# Mutational analysis of a minibinder against Toxin PIN

The target was Toxin PIN from Coriobacteriia.

Target sequence: MIVLDSSAACDIARQTEEGLAFCSLMLADEQVISCDLLRAEAVSVFRKLCRRGVMNREEAQECFVDSVAYVDKYYSIQELQDEVLSESIRLDHSSYDMFYFVLARRFGATLFTLDRKLIRLCEEQGVQCVAILENGEF

Starting binder sequence: MSLLKVARAVELAIKNLNPNLPTYAQMMQHAIANLRALVRQSRDPEERREIEEILAWAEREFERWQRQ

Here is the predicted structure of the unmutated complex.
């Protein structure tokens, strides 16, 4: 079982090197899940890319549809929000990342992400994570 | 998209894959199968040779892990 966050799902849809790397590890029979928050974050990603001239409107719409289509099942913000609030306070971590973290921990799933803060959280808390790290240091 | 670009993405995935994951063996087998398919599809001898080098490296990484 795999949890995609928005960074992973959007890169998969864009066919970036990191997105192709994630695809190469997805087993054909493995369930892919995420939170409904992913839909809103993907809207933001593709709107920004379109405004910046990286892609036209039709390309952004196609990538958006593809990014949300990779997920087999969505869990609602409402069913995660109480645990997310509690854990984001306890761990002093961004609440948006926490939706994907909590979902992965709840199901014993492997979280796919490019987000360095979320990767670090998974390492610290013992949540299974596939991370694709860019060569650049920050 | 070139077959070598796809093979380098598979290489990137393997380099980042945590060997302690419960699914490591299955993910590695799938990645290696993808590389073997890319070798079979390649029409350019130089491209095929580069993909074969990635495949050989991946097979050695998996063999090393299996001996632990």
């Amino acid at each position: 079982m795999i949890v995609l966050d928005s960074s992973a799902a959007c890169d998969i849809a864009r066919q970036t090197e990191e997105g192709l790397a994630f695809c190469s590890l997805m087993l054909a029979d493995e369930q892919v899940i995420s939170c409904d928050l992913l839909r809103a974050e993907a809207v933001s990603v593709f709107r920004k890319l379109c405004r910046r001239g990286v892609m036209n409107r039709e390309e952004a719409q196609e990538c958006f549809v593809d990014s949300v289509a990779y997920v087999d099942k969505y869990y609602s913000i409402q069913e995660l929000q109480d645990e997310v609030l509690s854990e984001s306070i306890r761990l002093d971590h961004s609440s948006y990342d926490m939706f994907y973290f909590v979902l992965a921990r709840r199901f014993g799933a492997t979280l796919f992400t490019l987000d360095r803060k979320l990767i670090r959280l998974c390492e610290e808390q013992g949540v299974q994570c596939v991370a694709i790290l860019e060569n650049g240091e920050f | 998209m070139s077959l070598l670009k796809v093979a380098r993405a598979v290489e990137l995935a393997i380099k980042n894959l945590n060997p302690n994951l419960p699914t490591y063996a299955q993910m590695m087998q799938h990645a290696i199968a993808n590389l073997r398919a890319l070798v079979r599809q390649s029409r350019d001898p130089e491209e095929r040779r580069e993909i074969e080098e990635i495949l050989a490296w991946a097979e050695r990484e998996f063999e090393r892990w299996q001996r632990q």

All structures and effects on binding described here were predicted by computation, and none was measured.

## 1. Binder positions 12, 13, 16 and 30

The combination of Leu12→Tyr, Ala13→Met, Asn16→Asp and His30→Asn was strongly disfavored by the calculation, and the starting design remained the parent. Binder Leu12 and Asn16 had shared target Ile132, Ala13 had met target Ala21 and Leu25, and His30 had hydrogen-bonded to the backbone of target Met26. The variant could not be placed reliably on the target, and the loss could not be assigned to any one mutation.

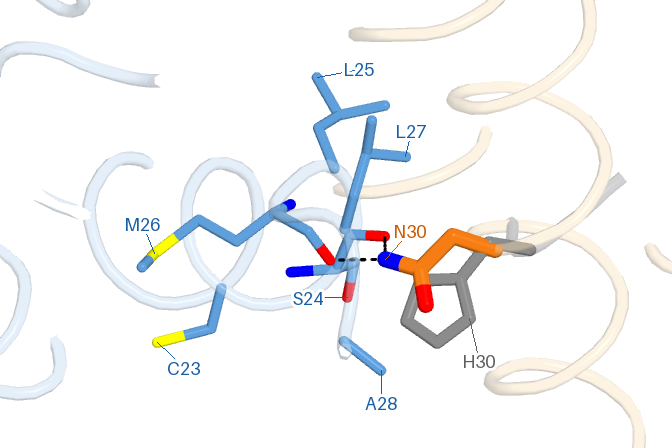
His30→Asn near target Leu25, Met26 and Leu27, with the old side chain in gray, the new one in orange and target residues in blue. These views use one predicted model apiece and draw its polar contacts as dashes; some don't hold up in repeat predictions, and the text doesn't count them.

## 2. Binder position 10

Val10→Lys, in helix 1, was expected to reduce affinity sharply and was dropped. Valine had rested against target Ser24, whereas the lysine variant had no dependable binding mode. A long, charged side chain may be a poor substitute for a compact nonpolar one against this target helix.

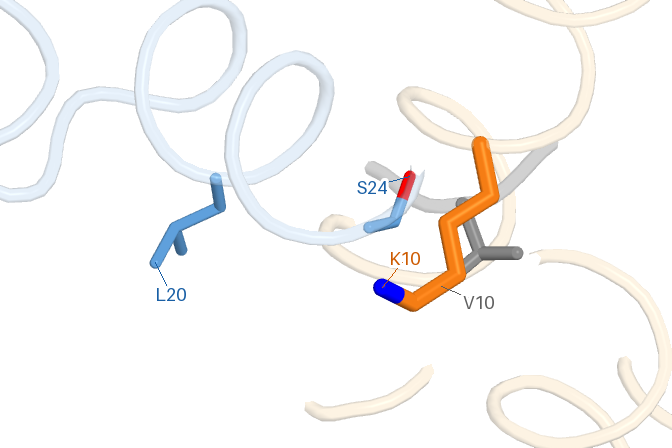
Val10→Lys beside target Leu20 and Ser24.

## 3. Binder position 12

The calculation heavily disfavored Leu12→Phe, leaving the parent unchanged. From helix 1, leucine had bridged target Glu17, in a helix, and Ile132, in a strand. Phenylalanine preserved the hydrophobic character but gave no well-defined complex, suggesting that its larger, rigid ring fitted that space poorly.

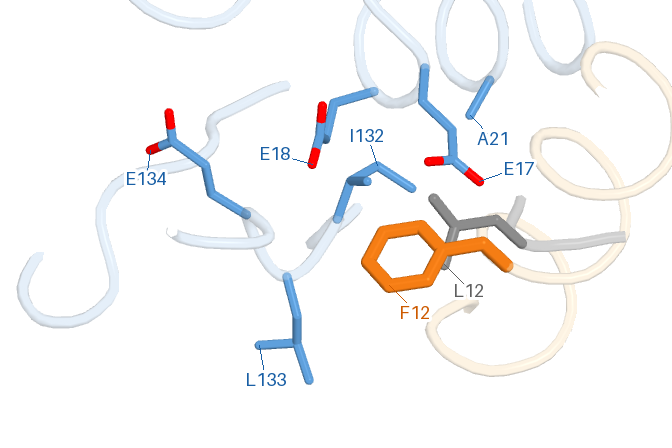
Leu12→Phe with target Glu17, Ala21 and Ile132.

## 4. Binder positions 1, 9 and 10

Together, Met1→Arg, Ala9→Val and Val10→Leu were expected to reduce affinity greatly, and none was kept. In the parent, Met1 and Ala9 both touched target Leu20, and Val10 touched target Ser24. Extra bulk on helix 1 may have held it away from the target helix, but the variant's placement was uncertain, and the new arginine could also have contributed.

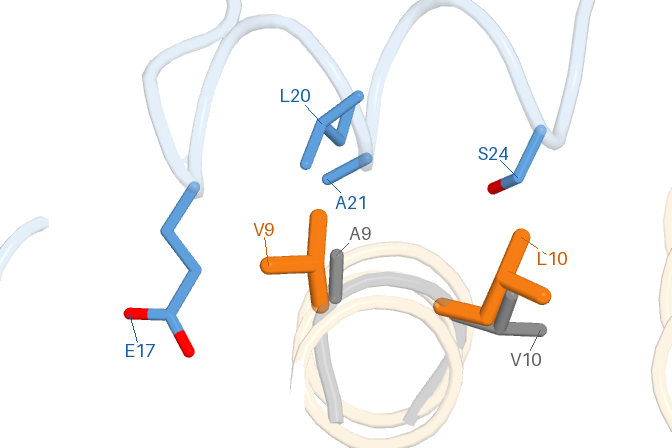
Ala9→Val and Val10→Leu, overlaid on the parent's pose, near target Leu20 and Ser24.

## 5. Binder position 17

Leu17→Lys, in the loop following helix 1, was disfavored by a wide margin and discarded. Leucine had made a nonpolar contact with target Leu25, and no trustworthy arrangement emerged with lysine. The cost of bringing a charge out of water onto a hydrophobic surface is a likely explanation.

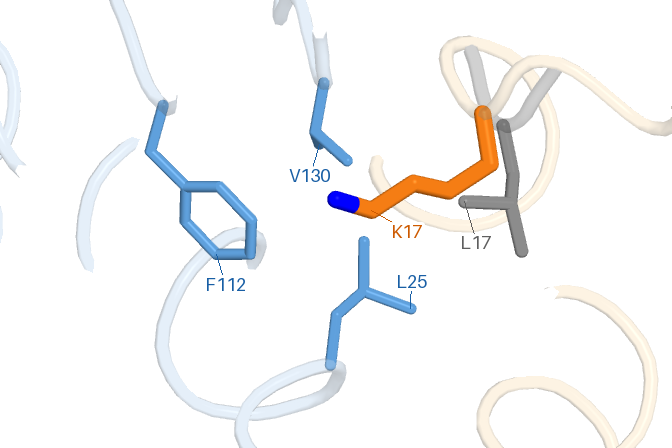
Leu17→Lys, superimposed on the parent's pose, with target Leu25, Phe112 and Val130.

## 6. Binder positions 8, 13 and 21

This step combined Arg8→Glu, Ala13→Met and Leu21→Pro, and was rejected with a large expected reduction in affinity. Binder Arg8 had grazed target Glu17, Ala13 had sat against target Ala21 and Leu25, and Leu21 had met target Gln128. Charge repulsion, crowding and a stiffened loop were all plausible causes, but there was no reliable complex to examine.

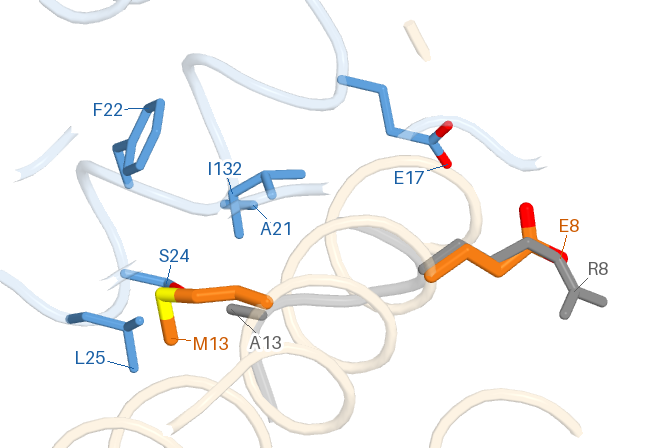
Ala13→Met and Arg8→Glu, laid over the parent's pose, near target Glu17, Ala21 and Leu25.

## 7. Binder positions 1, 10, 12 and 30

Met1→Trp, Val10→Leu, Leu12→Arg and His30→Tyr were strongly disfavored as a set, so the parent stood. Each enlarged a residue already in contact with the target, including those facing target Leu20, Ser24, Ile132 and Leu27. The model found no convincing way to seat the variant, which was consistent with overcrowding but did not single out a position.

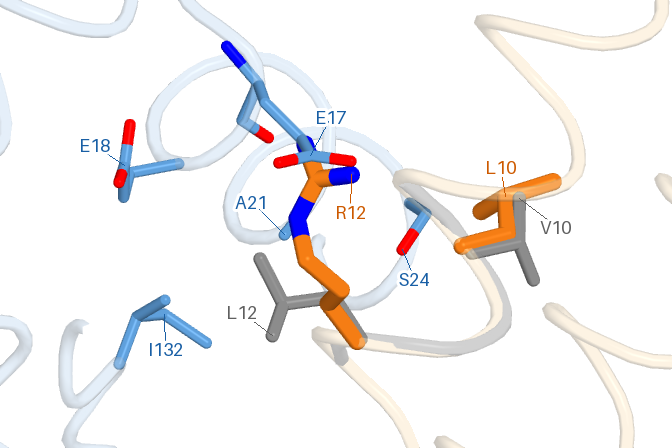
Leu12→Arg and Val10→Leu, placed on the parent's pose, with target Glu17, Ser24 and Ile132.

## 8. Binder position 1

Met1→Phe was expected to reduce affinity and was not retained. The N-terminal methionine had reached both Gln15 and Leu20 of the target, while phenylalanine touched only Gln15. The ring was perhaps less able than the flexible methionine chain to settle against target Leu20.

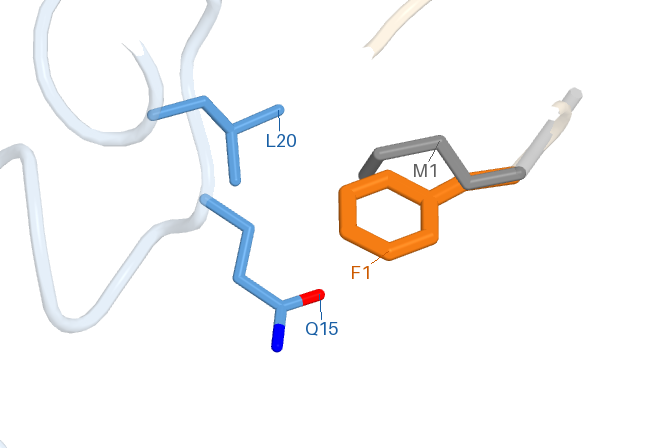
Met1→Phe beside target Gln15 and Leu20.

## 9. Binder position 11

Glu11→Arg left predicted affinity essentially unchanged, and the parent was kept. Neither side chain at this helix 1 position made a persistent contact with the target, which probably explains why even a charge reversal mattered so little.

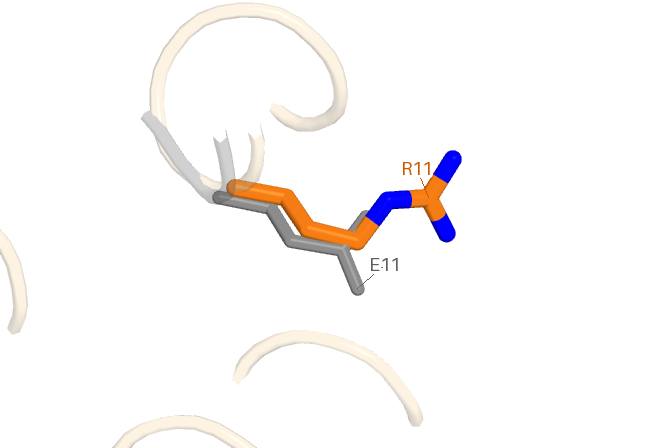
Glu11→Arg, with no target residue near enough to be drawn.

## 10. Binder position 26

A large reduction in affinity was expected from Gln26→Trp, which was set aside. Glutamine, in helix 2, had lain against Leu27 in a target loop. Although tryptophan might seem a natural partner for leucine, the variant had no clear bound position, possibly because the indole ring was too bulky for the site.

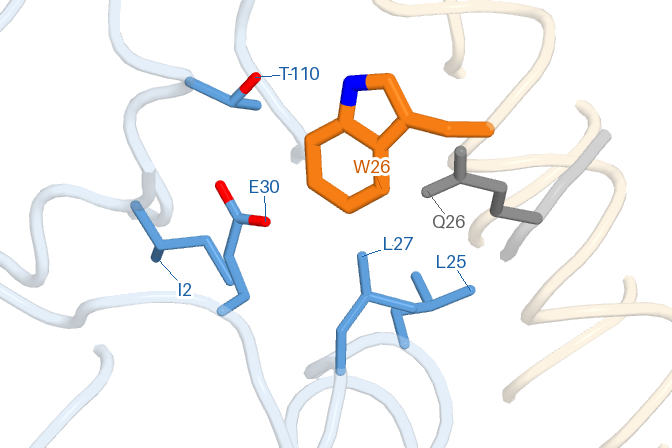
Gln26→Trp near target Leu25, Leu27 and Thr110.

## 11. Binder positions 13, 22, 27 and 34

Ala13→Asp, Pro22→Thr, Met27→Asp and Asn34→Glu were heavily disfavored together and went no further. Binder Ala13 had faced target Ala21 and Leu25, and Met27 had covered target Phe112 and Val130, so both aspartates put charge where nonpolar packing had been. The contact of Pro22 with target Gln128 and the hydrogen bond from Asn34 to the target Ser24 backbone were also at risk. Without a reliable complex, these explanations remained inferences.

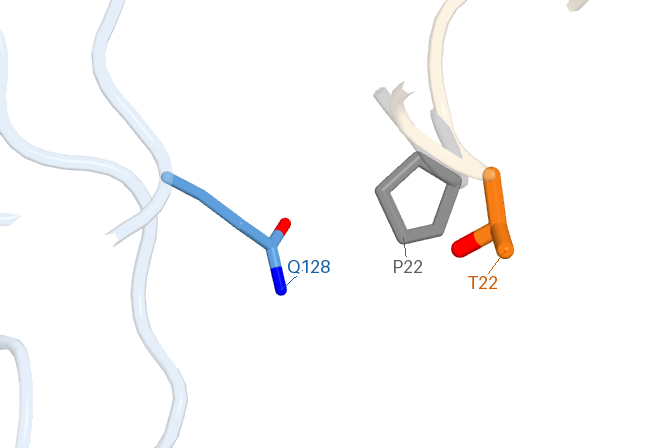
Pro22→Thr, overlaid on the parent's pose, beside target Gln128.

## 12. Binder positions 8, 12 and 26

The variant carrying Arg8→Lys, Leu12→Phe and Gln26→Ser was expected to reduce affinity markedly and did not replace the parent. The original residues had touched target Glu17, Ile132 and Leu27 between them, but the new contacts could not be established. Leu12→Phe had been strongly disfavored alone in step 3 and may have been enough to cause this result.

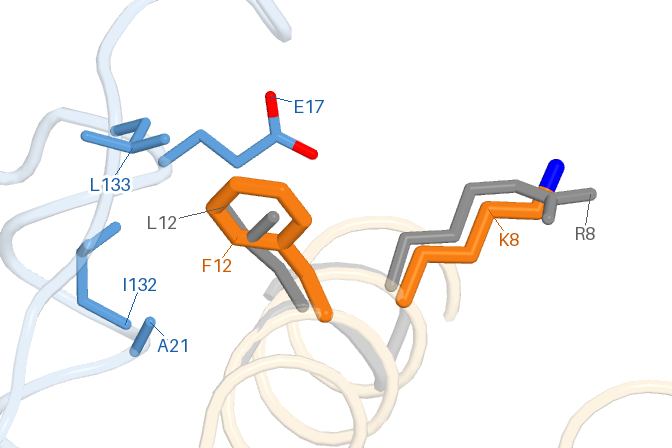
Leu12→Phe and Arg8→Lys with target Glu17, Ala21 and Ile132.

## 13. Binder position 30

His30→Gln, in helix 2, was favored by the calculation and became part of the parent. Histidine had contacted target Leu25 and Leu27 and hydrogen-bonded to the target Met26 backbone. Glutamine lacked that bond and lay against target Met26 and Leu27, while binder Met27 gained a contact with target Leu25. The more flexible side chain may have let helix 2 pack well enough to outweigh the lost hydrogen bond.

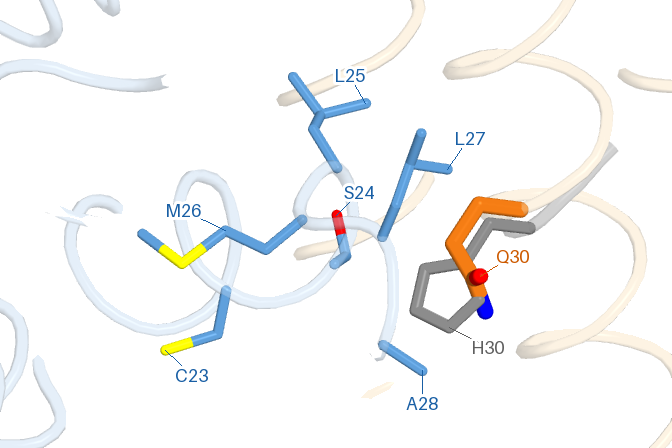
His30→Gln alongside target Leu25, Met26 and Leu27.

## 14. Binder positions 13, 23 and 26

Adding Ala13→Leu, Thr23→Ser and Gln26→Ile to the new parent was expected to reduce affinity steeply, and all three were dropped. Ala13 had fitted against target Ala21 and Leu25, Thr23 had only brushed target Thr110, and Gln26 had met target Leu27. No dependable complex was obtained. Crowding at position 13 would agree with steps 1, 6 and 11, although alanine was never replaced on its own.

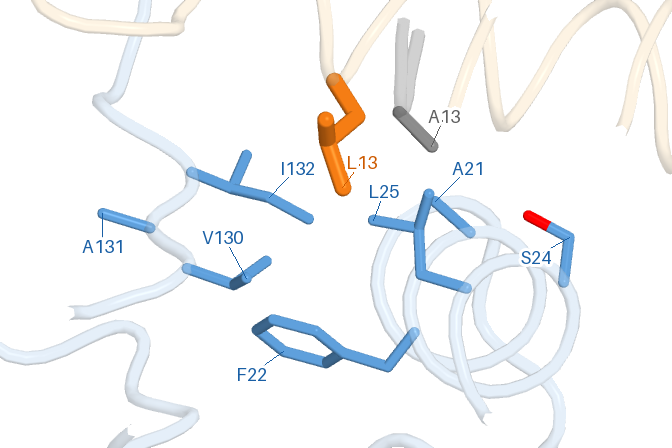
Ala13→Leu among target Ala21, Leu25, Val130 and Ile132.

## 15. Binder positions 22, 26 and 33

Pro22→Glu, Gln26→Pro and Ala33→Ser were jointly expected to enhance affinity and were carried forward. In the binder loop, Glu22 kept the contact with target Gln128 and added a hydrogen bond to it through its own backbone. Unlike proline, glutamate has a backbone NH and more conformational freedom, either of which could have permitted the bond.

Pro26 still touched target Leu27 and may have suited its place near the start of helix 2, where proline is often tolerated. Position 33 had no lasting target contact before or after. The individual contributions were not separated.

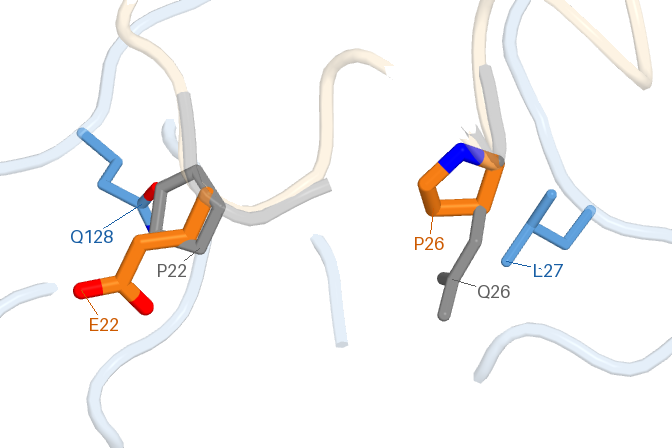
Pro22→Glu and Gln26→Pro with target Gln128 and Leu27.

## 16. Binder positions 1, 5, 8 and 11

Met1→Pro, Lys5→Glu, Arg8→Lys and Glu11→Arg were favored as a group, and all four entered the parent. Pro1 retained the contact with target Leu20 but not that with Gln15. Lys8, like the arginine before it, only skimmed target Glu17, and positions 5 and 11 made no sustained contact. The contacts did not explain the gain, and Glu11→Arg alone had been neutral in an earlier parent.

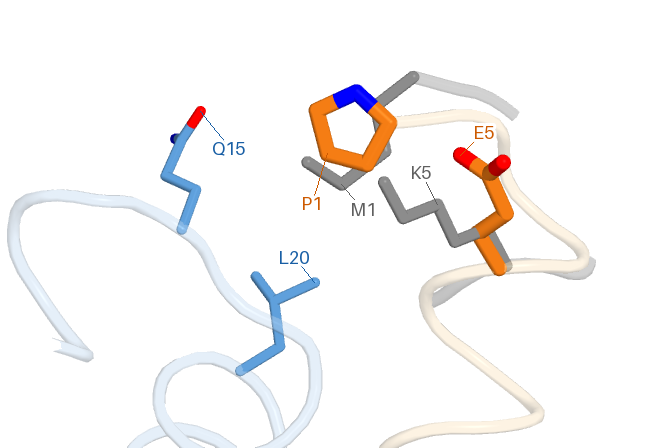
Met1→Pro and Lys5→Glu with target Gln15 and Leu20.

## 17. Binder position 26

Pro26→Tyr was expected to reduce affinity greatly, so proline stayed. Both residues contacted target Leu27, leaving no lost interaction to account for the result. Taken with tryptophan in step 10, it suggested that large aromatic rings suit this position poorly. Proline may also have helped to shape the start of helix 2.

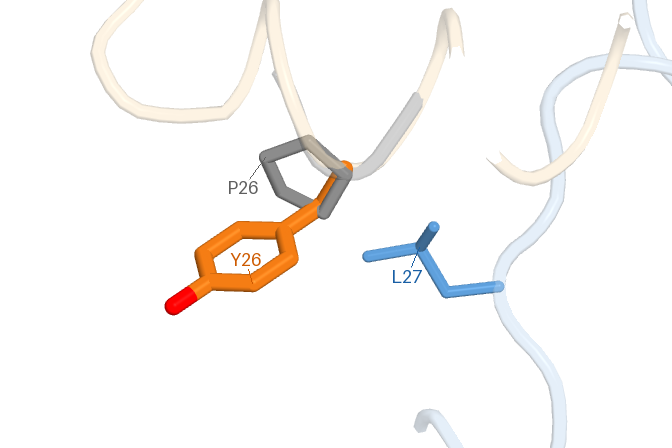
Pro26→Tyr beside target Leu27.

## 18. Binder positions 8, 16 and 18

Lys8→Arg, Asn16→Gln and Asn18→Met were strongly disfavored in combination and were not adopted. In this parent, Asn16 touched target Ile132 and Leu133 and hydrogen-bonded to the Leu133 backbone. Glutamine, one methylene longer, touched target Ala131 and Ile132 without that bond. Position 8 remained marginal, and position 18 still lacked a steady contact.

Contacts also shifted along the binder loop. Leu21 and Glu22 lost target Gln128, including the backbone hydrogen bond, while Leu17 reached target Val130, Thr23 reached target Gln128, and Tyr24 bonded to the target Cys129 backbone. These gains apparently did not offset the losses.

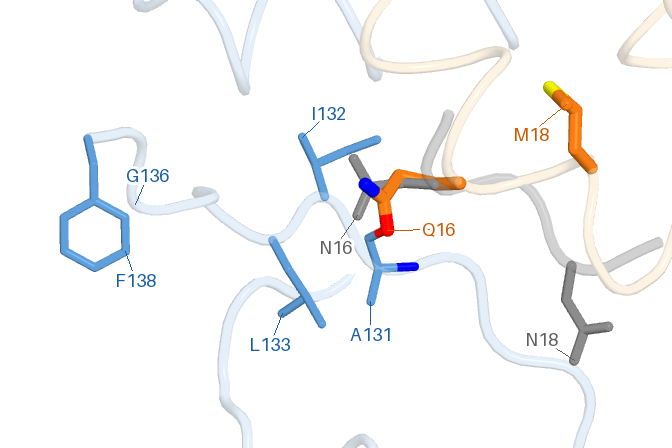
Asn16→Gln and Asn18→Met near target Ala131, Ile132 and Leu133.

## 19. Binder position 27

With Met27→Trp, affinity was expected to fall sharply, and the parent was retained. Tryptophan kept methionine's contacts with target Leu25, Phe112 and Val130 and added Thr110, while binder Asn16 gained target Ala131. However, binder Ala9 lost target Glu17, and Val10 lost target Ser24. The larger side chain may have displaced helix 1, buying local contact at the expense of the overall fit.

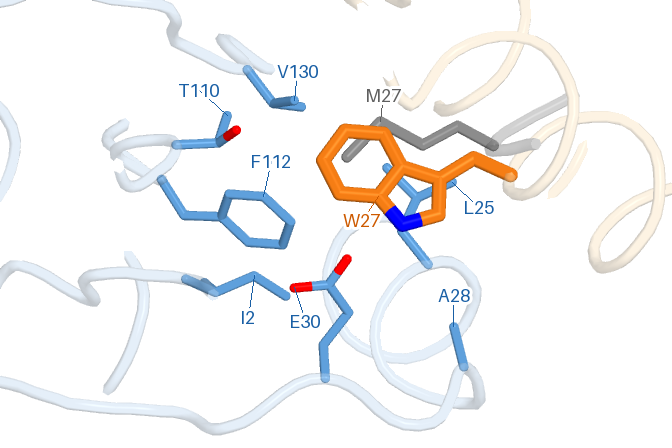
Met27→Trp among target Leu25, Thr110, Phe112 and Val130.

## The resulting design and the target's preferences

The best design came from step 16 and was strongly favored by the calculation over the starting binder. It carried Met1→Pro, Lys5→Glu, Arg8→Lys, Glu11→Arg, Pro22→Glu, Gln26→Pro, His30→Gln and Ala33→Ser, and its interface was predicted with confidence.

Final binder sequence: PSLLEVAKAVRLAIKNLNPNLETYAPMMQQAISNLRALVRQSRDPEERREIEEILAWAEREFERWQRQ

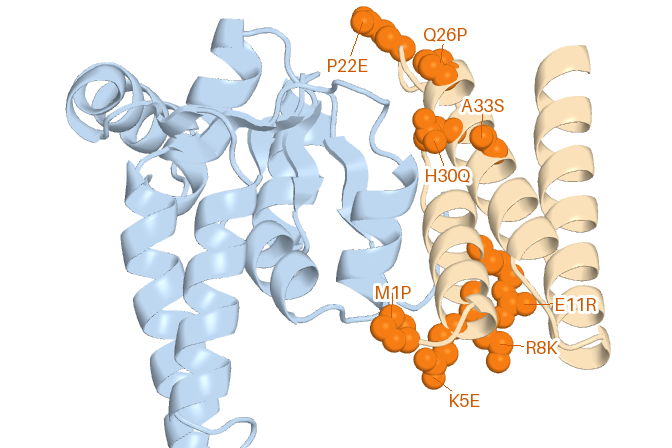
The whole final complex, with the target in pale blue, the binder in pale orange and side chains that differ from the start as orange spheres.

The predictions favor a closely fitted, mostly nonpolar surface of small and medium side chains. On helix 1, Ala9, Val10 and Ala13 lie along target Leu20, Ala21, Ser24 and Leu25, while Leu12 spans target Glu17 and Ile132. Binder Leu17 and the flexible Met27 also converge on target Leu25, with Met27 extending to target Phe112 and Val130. A compact Pro26 and a neutral, flexible Gln30 suit target Leu27, and Pro1 maintains contact with target Leu20.

Around this core, the favored design makes hydrogen bonds that involve backbone atoms. The amide residues Asn16 and Asn34 engage the main chain of target Leu133 and Ser24, respectively, and the backbone of Glu22 engages target Gln128. Support for the particular residues at positions 9, 13, 16, 22 and 34 is less direct, because they changed only in combinations.

The predictions argue against lysine at binder positions 10 and 17, and against the aromatic replacements tried at positions 1, 12, 26 and 27. Changes of charge appear better tolerated away from the contact surface, as at position 11. At the interface, the calculation favors preserving the fit of both helices over adding bulk.